Engineer: The target is a glutathione S-transferase domain from Pseudomonadota, and the binder is a 78-residue minibinder.

Target sequence: MTHIPYELFGARTGNCIRVAIAFEEAGLPYTIRLVDMKQKEHQSAEFMALNPSGKVPVMIDRSRGPEHAPLVLTQSNAILYHLADLAPERLLGSRESRPRAHERFFFFLTDVILPSHAAFWLRTEDSANVARRILNDRAMHAIRLAERFASENAFLGGDTFGLADIAAVTIVHAYERELEWDALPALRRWYEAAMKRPSVARGMRAFDD

Starting binder: RPKTPADLVEDERLKKLNLDLMEDFIDDFAEHAKRRALGSAQPREEIASIERAAERFKREFGPLDADDQWRVLLMMNT

Backbone model:
């Protein structure tokens, strides 16, 4: 039996889902390790030895073989980059489109996901309603700018689905009911195509149990 | 589009997973925020505010259907 060299520890969060989608798109075999957040497994001594911050996802890469120490990698976006290095054609596209793929990947990380994540955690602060609204509005404004990206190419970073689309699809899905889709025809076509991909469907349910 | 009986069973299972995950994260985040509030100018008032906001968030999250609960969870950075 062939040993599967990648383990992905996680739960049903956006950061974990994006890594699963990237594994599926890369065609890399991997094993899901569900982390039971209800039972505080992320705070156990065993898990904290893998990631002292107690956060998911964590990836273990044993692909160099048993004679090498495994690579234990935290930070979902660092894991995404690691996978892109392993499968650049599948995750970054052609060499010519690669600078644009990186640009659009970071656009979604910094201008959409980061403010959305900050707004999410400010929901636990009674006095932060205005700040939450501003941050959500900034995230949605940046998503609307992606209408231009979707009108230029089949996908957000170029002609092929890759990291920019993976970053985008989860967070665009999170705002799906708030977006004015009639004003965003190219983004709508992109979103429908992205959501129909088997890799996205499998990644979206990878941590369902 | 119409949900089958099997879809309704899966929705309830997913709602349980979503709720367990969200309550764990909110409780952990609220405890961290309350520890920081101990050093503020008005710690009792800030702690009470944090507790109210956390409970409001849970009350608003629980009635959402499984799909909307998951859309909220996709905003999380763990």
């Amino acid at each position: 039996m062939t040993h599967i060299p990648y383990e992905l520890f996680g739960a049903r969060t956006g950061n974990c889902i994006r890594v699963a989608i990237a594994f599926e798109e890369a065609g890399l075999p991997y094993t899901i390790r569900l982390v039971d957040m209800k039972q505080k497994e992320h705070q156990s001594a065993e898990f904290m030895a893998l990631n002292p911050s107690g956060k998911v996802p964590v990836m273990i890469d044993r692909s160099r073989g048993p004679e090498h120490a495994p690579l234990v990698l935290t930070q979902s976006n660092a894991i995404l980059y690691h996978l892109a290095d392993l499968a650049p054609e599948r995750l970054l596209g052609s060499r010519e489109s690669r600078p644009r793929a990186h640009e659009r990947f970071f656009f979604f990380l910094t201008d959409v996901i980061l403010p959305s994540h900050a707004a999410f955690w400010l929901r636990t602060e009674d006095s932060a309603n205005v700040a939450r609204r501003i941050l959500n509005d900034r995230a949605m404004h940046a998503i609307r700018l992606a209408e231009r990206f979707a009108s230029e190419n089949a996908f957000l970073g170029g002609d092929t689905f890759g990291l920019a689309d993976i970053a985008a699809v989860t967070i665009v899905h999170a705002y799906e009911r708030e977006l004015e889709w009639d004003a965003l025809p190219a983004l709508r076509r992109w979103y429908e195509a992205a959501m129909k991909r088997p890799s996205v469907a499998r990644g979206m349910r990878a941590f369902d149990d | 589009r119409p949900k089958t009986p099997a879809d309704l069973v899966e929705d309830e299972r997913l709602k349980k997973l979503n709720l367990d995950l969200m309550e764990d994260f909110i409780d952990d985040f609220a405890e961290h925020a309350k520890r920081r509030a101990l050093g503020s100018a008005q710690p009792r008032e800030e702690i009470a505010s944090i507790e109210r906001a956390a409970e409001r968030f849970k009350r608003e999250f629980g009635p959402l259907d499984a799909d909307d609960q998951w859309r909220v969870l996709l905003m999380m950075n763990t």

What is the site like?

Analyst: It spans helices and loops. The target offers aromatic surface at F120 and W121, loop residues such as R12, T13 and M37, and a partly charged helical stretch from H173 to R177. The binder meets it with three helices and a terminal loop. All structures and binding effects here are computed, not measured.

Engineer: The first trial makes F25I/M76A. What do those binder residues touch, and how does the variant fare?

Analyst: F25, in helix 1, rests against target T13, M37 and W121, while M76, in the terminal loop, lies on target F120. The pair gives a large predicted gain and becomes the template, the best design so far, on which further substitutions are made. I25 and A76 both contact target F120, and binder L21 now reaches target A11. Smaller side chains may let the binder settle closer, though neither substitution can be credited alone.

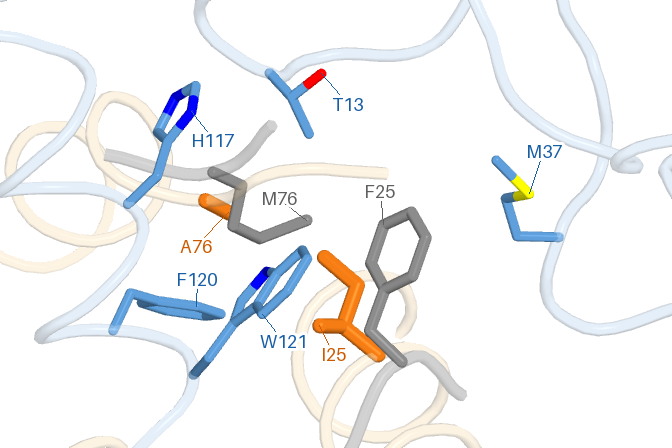
F25I/M76A near target T13, M37, F120 and W121, with old side chains gray, new ones orange and target residues blue. Each close-up shows one of several predicted models, with close polar atoms joined by dashes; the text counts only contacts that most of the models share.

Engineer: What about L17V/L74E?

Analyst: L17, in helix 1, leans on target R12 and D208, and L74, in helix 3, on target H173. This variant ranks far worse, so the template stays. It has no reliable pose from which to read contacts. Valine shortens one hydrophobic contact and glutamate puts a charge into another, so either could be responsible.

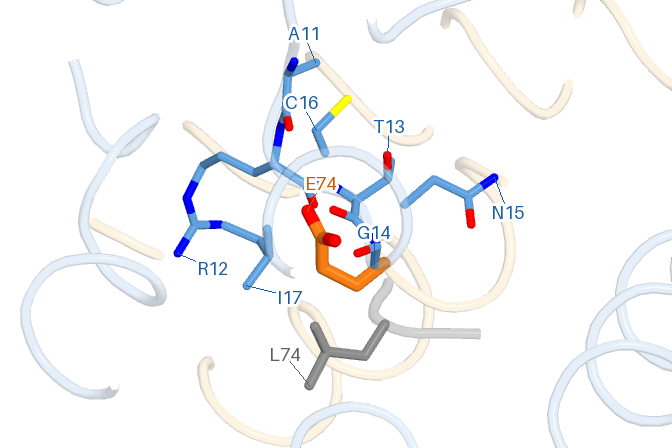
L74E overlaid on the template's pose, beside target A11 through I17.

Engineer: And N77P by itself?

Analyst: N77, in the terminal loop, hydrogen-bonds to target N15 and touches target H117. Proline is predicted to improve binding and joins the template. The hydrogen bond goes, but the ring lies against target H117, F120 and W121. A compact nonpolar ring probably suits these aromatic neighbours better than an amide, and its restricted backbone may also steady the loop.

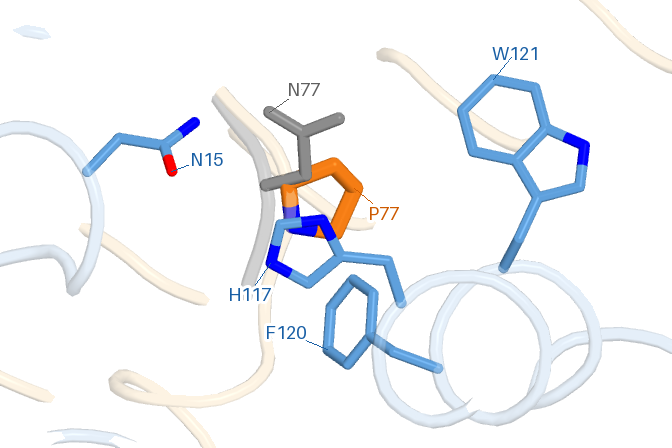
N77P among target N15, H117, F120 and W121.

Engineer: What happens with L21H/I26H, both in helix 1?

Analyst: L21 nestles against target A11, R12 and M37, whereas I26 only grazes target F120 and T124. The result is a large predicted loss, and neither histidine is kept. The binder's placement becomes uncertain. A polar ring may fit poorly where leucine meets the target's methionine, but the substitution at 26 could matter too.

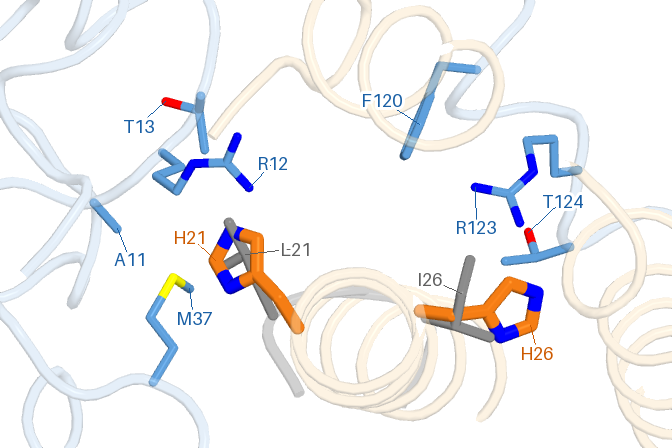
L21H/I26H with target A11, R12, M37, F120 and T124.

Engineer: How does D20Q/A76L compare with the template?

Analyst: D20, in helix 1, lies against target K38, and A76 against target F120. The variant is a much poorer predicted binder and is dropped, with no dependable model of its interface. Glutamine removes a negative charge beside a lysine, and leucine may be too bulky for the space at 76.

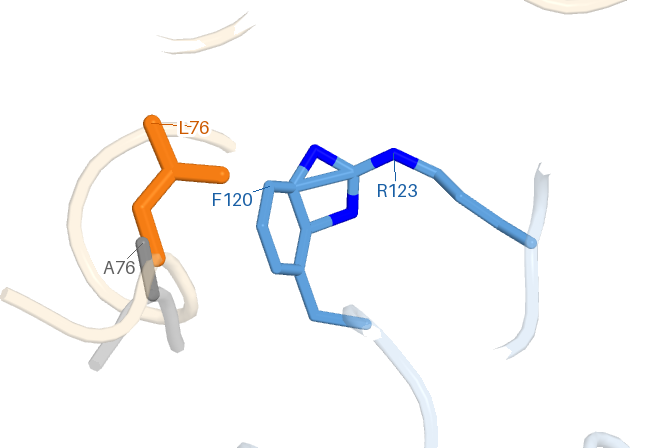
A76L beside target F120 and R123.

Engineer: Next is A33K/L73H.

Analyst: Both positions make only glancing contact: A33, in helix 1, with target E125, and L73, in helix 3, with target R12, T13 and G14. The pair is predicted to impair binding severely and is not adopted. No clear pose emerges, and such light contacts do not explain the loss. An effect on the binder's own fold is possible.

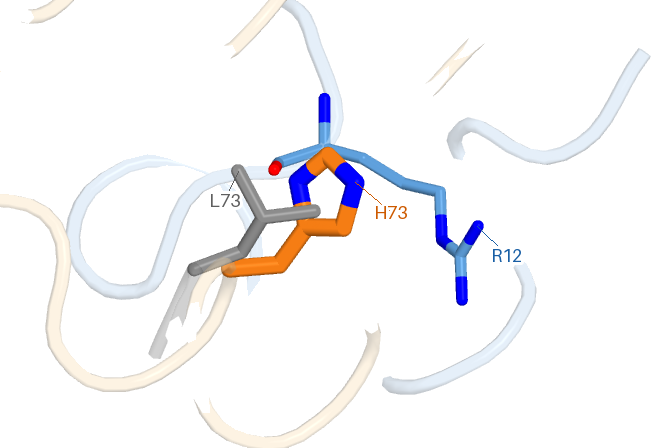
L73H next to target R12.

Engineer: What does L74N/A76M do?

Analyst: In the template, L74 covers target H173 and A174, and A76 touches target F120. This variant ranks far worse, leaving the template unchanged. N74 hydrogen-bonds to target H173, while M76 contacts target F120 and makes a backbone hydrogen bond to target H117. Elsewhere, binder L17 loses target R12, and binder I25 loses target F120. The new hydrogen bonds apparently fail to repay the lost packing. A long side chain at 76 may push helix 1 away, which would fit the first trial, although its effect is not isolated.

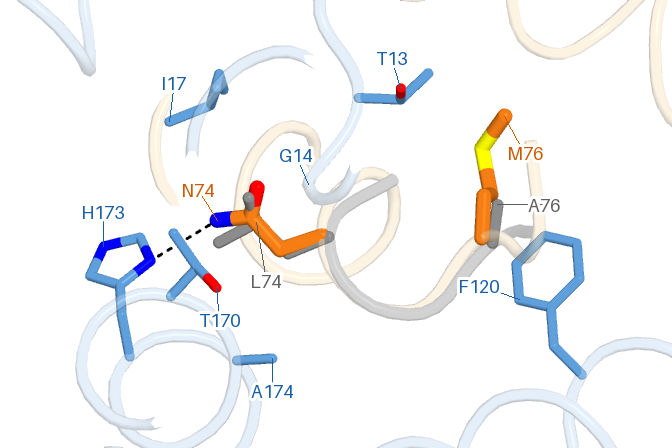
L74N/A76M with target T13, F120, H173 and A174.

Engineer: And the single substitution P77W?

Analyst: P77 sits against target H117, F120 and W121. Tryptophan is predicted to diminish binding sharply, so proline stays. The new contacts cannot be assigned with confidence, but the loss belongs to this position alone. Hydrophobicity seems insufficient here: proline's small size, its backbone constraint or both probably matter.

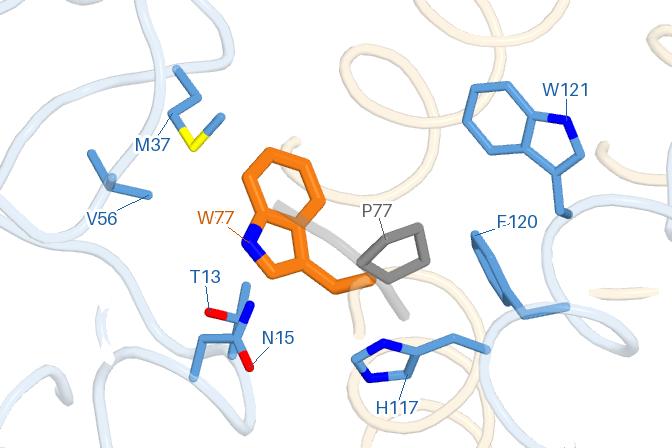
P77W overlaid on the template's pose, among target N15, H117, F120 and W121.

Engineer: How about R71D/P77N?

Analyst: R71, in helix 3, lies along target A174 and R177 and forms a salt bridge with target E176, though R177 shares its positive charge. P77 has the aromatic contacts just described. The pair brings a large predicted loss and is discarded, with its pose unresolved. Asparagine undoes an earlier gain, and aspartate may be repelled by target E176, however attractive the neighbouring arginine looks.

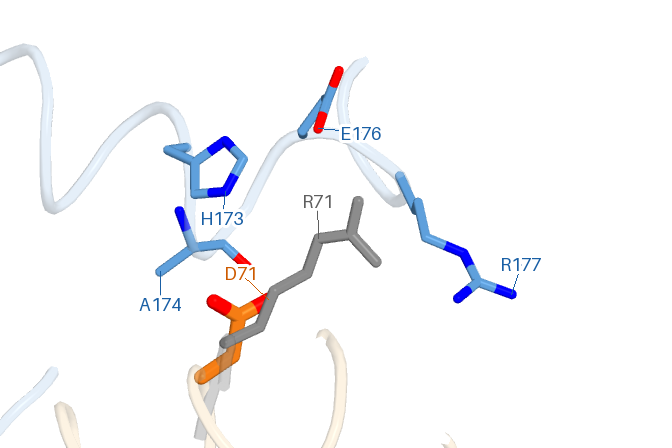
R71D overlaid on the template's pose, near target H173, A174, E176 and R177.

Engineer: What comes of L21N/E23D in helix 1?

Analyst: L21 contacts target A11, R12 and M37, while E23 has no consistent partner on the target. This is a far poorer predicted binder, and the template holds. No trustworthy pose is available. Losing leucine's nonpolar surface is a plausible cause, though aspartate is also less favorable in a helix than glutamate.

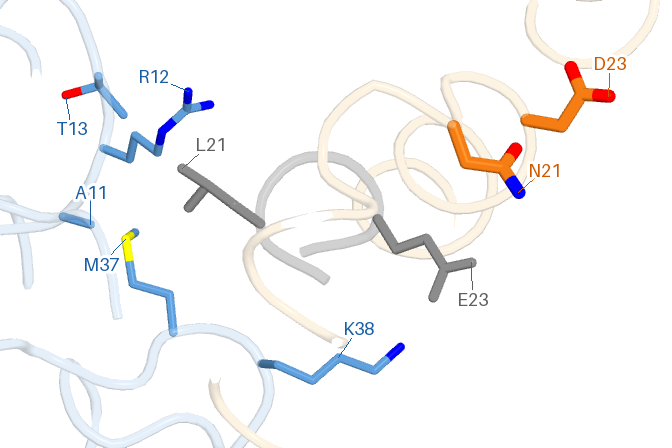
L21N/E23D overlaid on the template's pose, near target A11, R12, M37 and K38.

Engineer: And A53Q/R71L?

Analyst: A53, in helix 2, sits against target T124, E125 and D126, and R71 pairs with target E176. The variant ranks much worse and is set aside. Its geometry is uncertain, but glutamine may crowd a spot that fits alanine, and leucine cannot form the salt bridge.

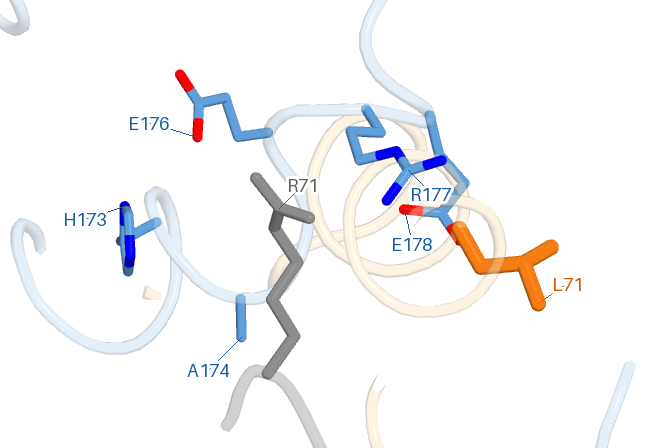
R71L overlaid on the template's pose, beside target A174, E176 and R177.

Engineer: What is predicted for R52Q/R71V?

Analyst: R52, in helix 2, just brushes target D126, while R71 spans target A174, E176 and R177. These substitutions are predicted to impair binding greatly, so both arginines remain. The variant cannot be placed reliably. Removing two positive charges near acidic target residues may be costly, and valine is also a weak helix former.

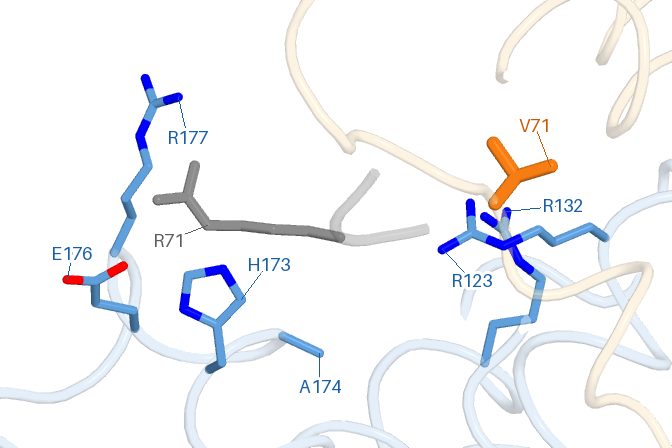
R71V overlaid on the template's pose, with target H173, A174, E176 and R177.

Engineer: How does L21I/A53V fare?

Analyst: L21 lies on target A11, R12 and M37, and A53 on target T124 through D126. There is a large predicted loss, and neither substitution carries forward. Without a dependable pose, shape is only a suspected cause. Both new residues remain nonpolar but branch close to the backbone, which a snug helical contact may not accommodate.

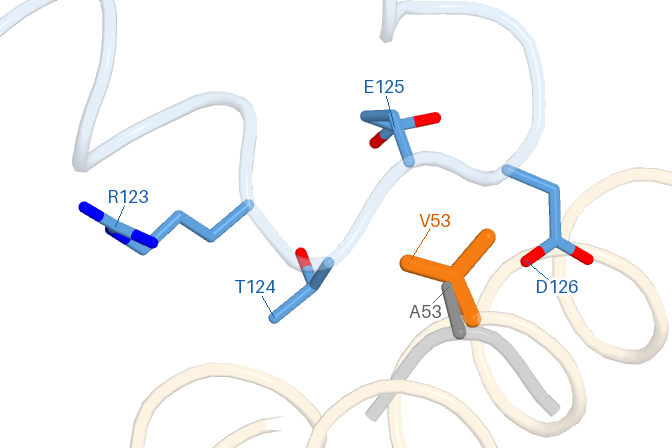
A53V overlaid on the template's pose, beside target R123 through D126.

Engineer: What about L21R/R71F?

Analyst: L21 supplies nonpolar contact beside target R12 and M37, and R71 supplies the charge opposite target E176. The variant ranks far below the template and is not kept. Its interface is unresolved. Arginine at 21 may be repelled by target R12, while phenylalanine at 71 gives up the ion pair.

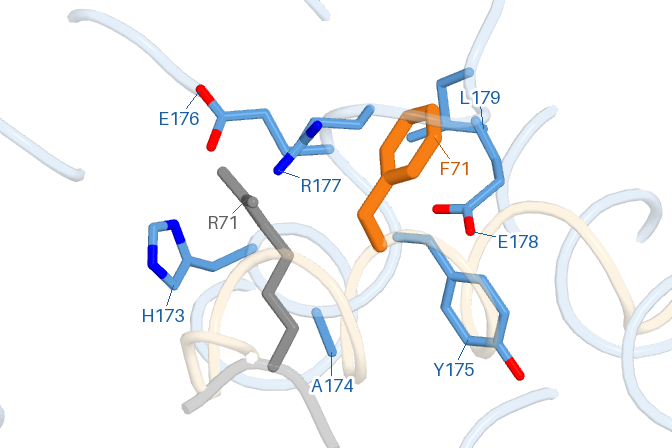
R71F overlaid on the template's pose, along target H173 through L179.

Engineer: And H32E/F57Q?

Analyst: H32, in helix 1, makes no persistent target contact, and F57, in helix 2, rests on target R123. The pair is predicted to boost binding and enters the template. Q57 keeps that contact and adds a hydrogen bond to the arginine, while the backbone of binder A76 gains one to target H117. E32 still has no regular partner. Glutamine's amide probably suits the arginine, but an indirect contribution from E32 cannot be excluded.

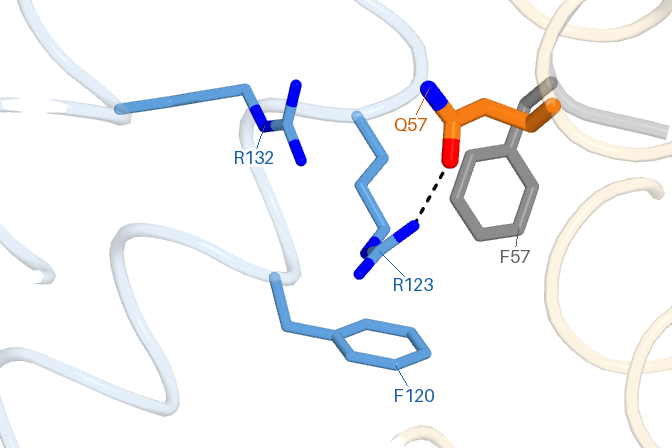
F57Q with target F120, R123 and R132.

Engineer: What happens with D24A/F29I in helix 1?

Analyst: D24 touches target M37 and forms a salt bridge with target K40, while F29 lies on target F120 and W121. The variant is a better predicted binder and becomes the template. A24 keeps target M37, and I29 retains both aromatic partners while adding target T124. Binder I26 shifts from target T124 to R123, and binder D28 gains a hydrogen bond to target Q43. Positions 24 and 28 both lose their salt bridges to target K40. A closer fit of the helix may outweigh those ion pairs, though the two substitutions' shares are unknown.

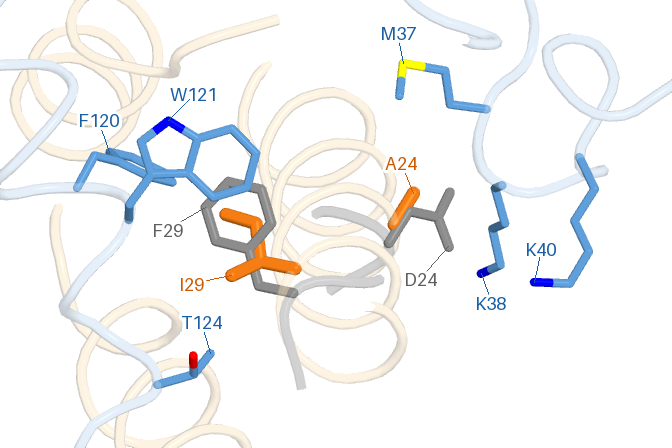
D24A/F29I near target M37, K40, F120, W121 and T124.

Engineer: Which design is best overall?

Analyst: This last template, carrying D24A/F25I/F29I/H32E/F57Q/M76A/N77P. It ranks far better than the start, and its interface is predicted with confidence.

Final binder: RPKTPADLVEDERLKKLNLDLMEAIIDDIAEEAKRRALGSAQPREEIASIERAAERQKREFGPLDADDQWRVLLMAPT

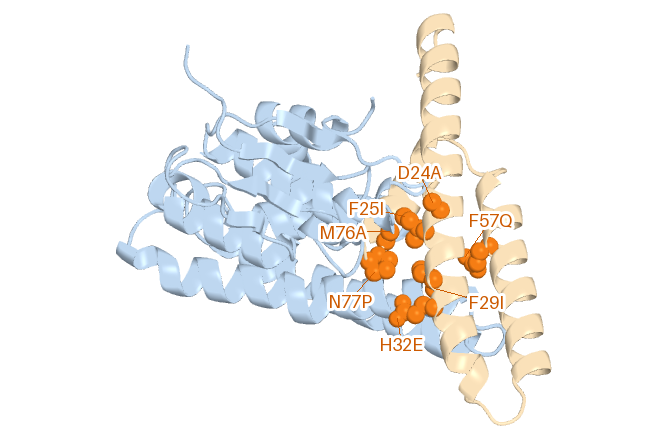
The whole final complex, with the target pale blue, the binder pale orange and side chains that differ from the start as orange spheres.

Engineer: So what does this target want from a binder?

Analyst: The predictions favor compact nonpolar side chains around target F120 and W121: isoleucine at binder positions 25 and 29, alanine at 76 and proline at 77. On the flanks, they favor leucine at 21 against target A11, R12 and M37, leucine at 74 against target H173 and A174, and alanine at 24 and 53. Polar residues have specific partners, with binder Q57 meeting target R123 and binder R71 meeting target E176.

They disfavor bulk at 53, 76 and 77, polar residues at 74, and replacing binder L21 or R71. Only position 77 is varied alone, so the other preferences are inferred from pairs. Across the series, the predictions tend to favor preserving close packing over adding a hydrogen bond at its expense.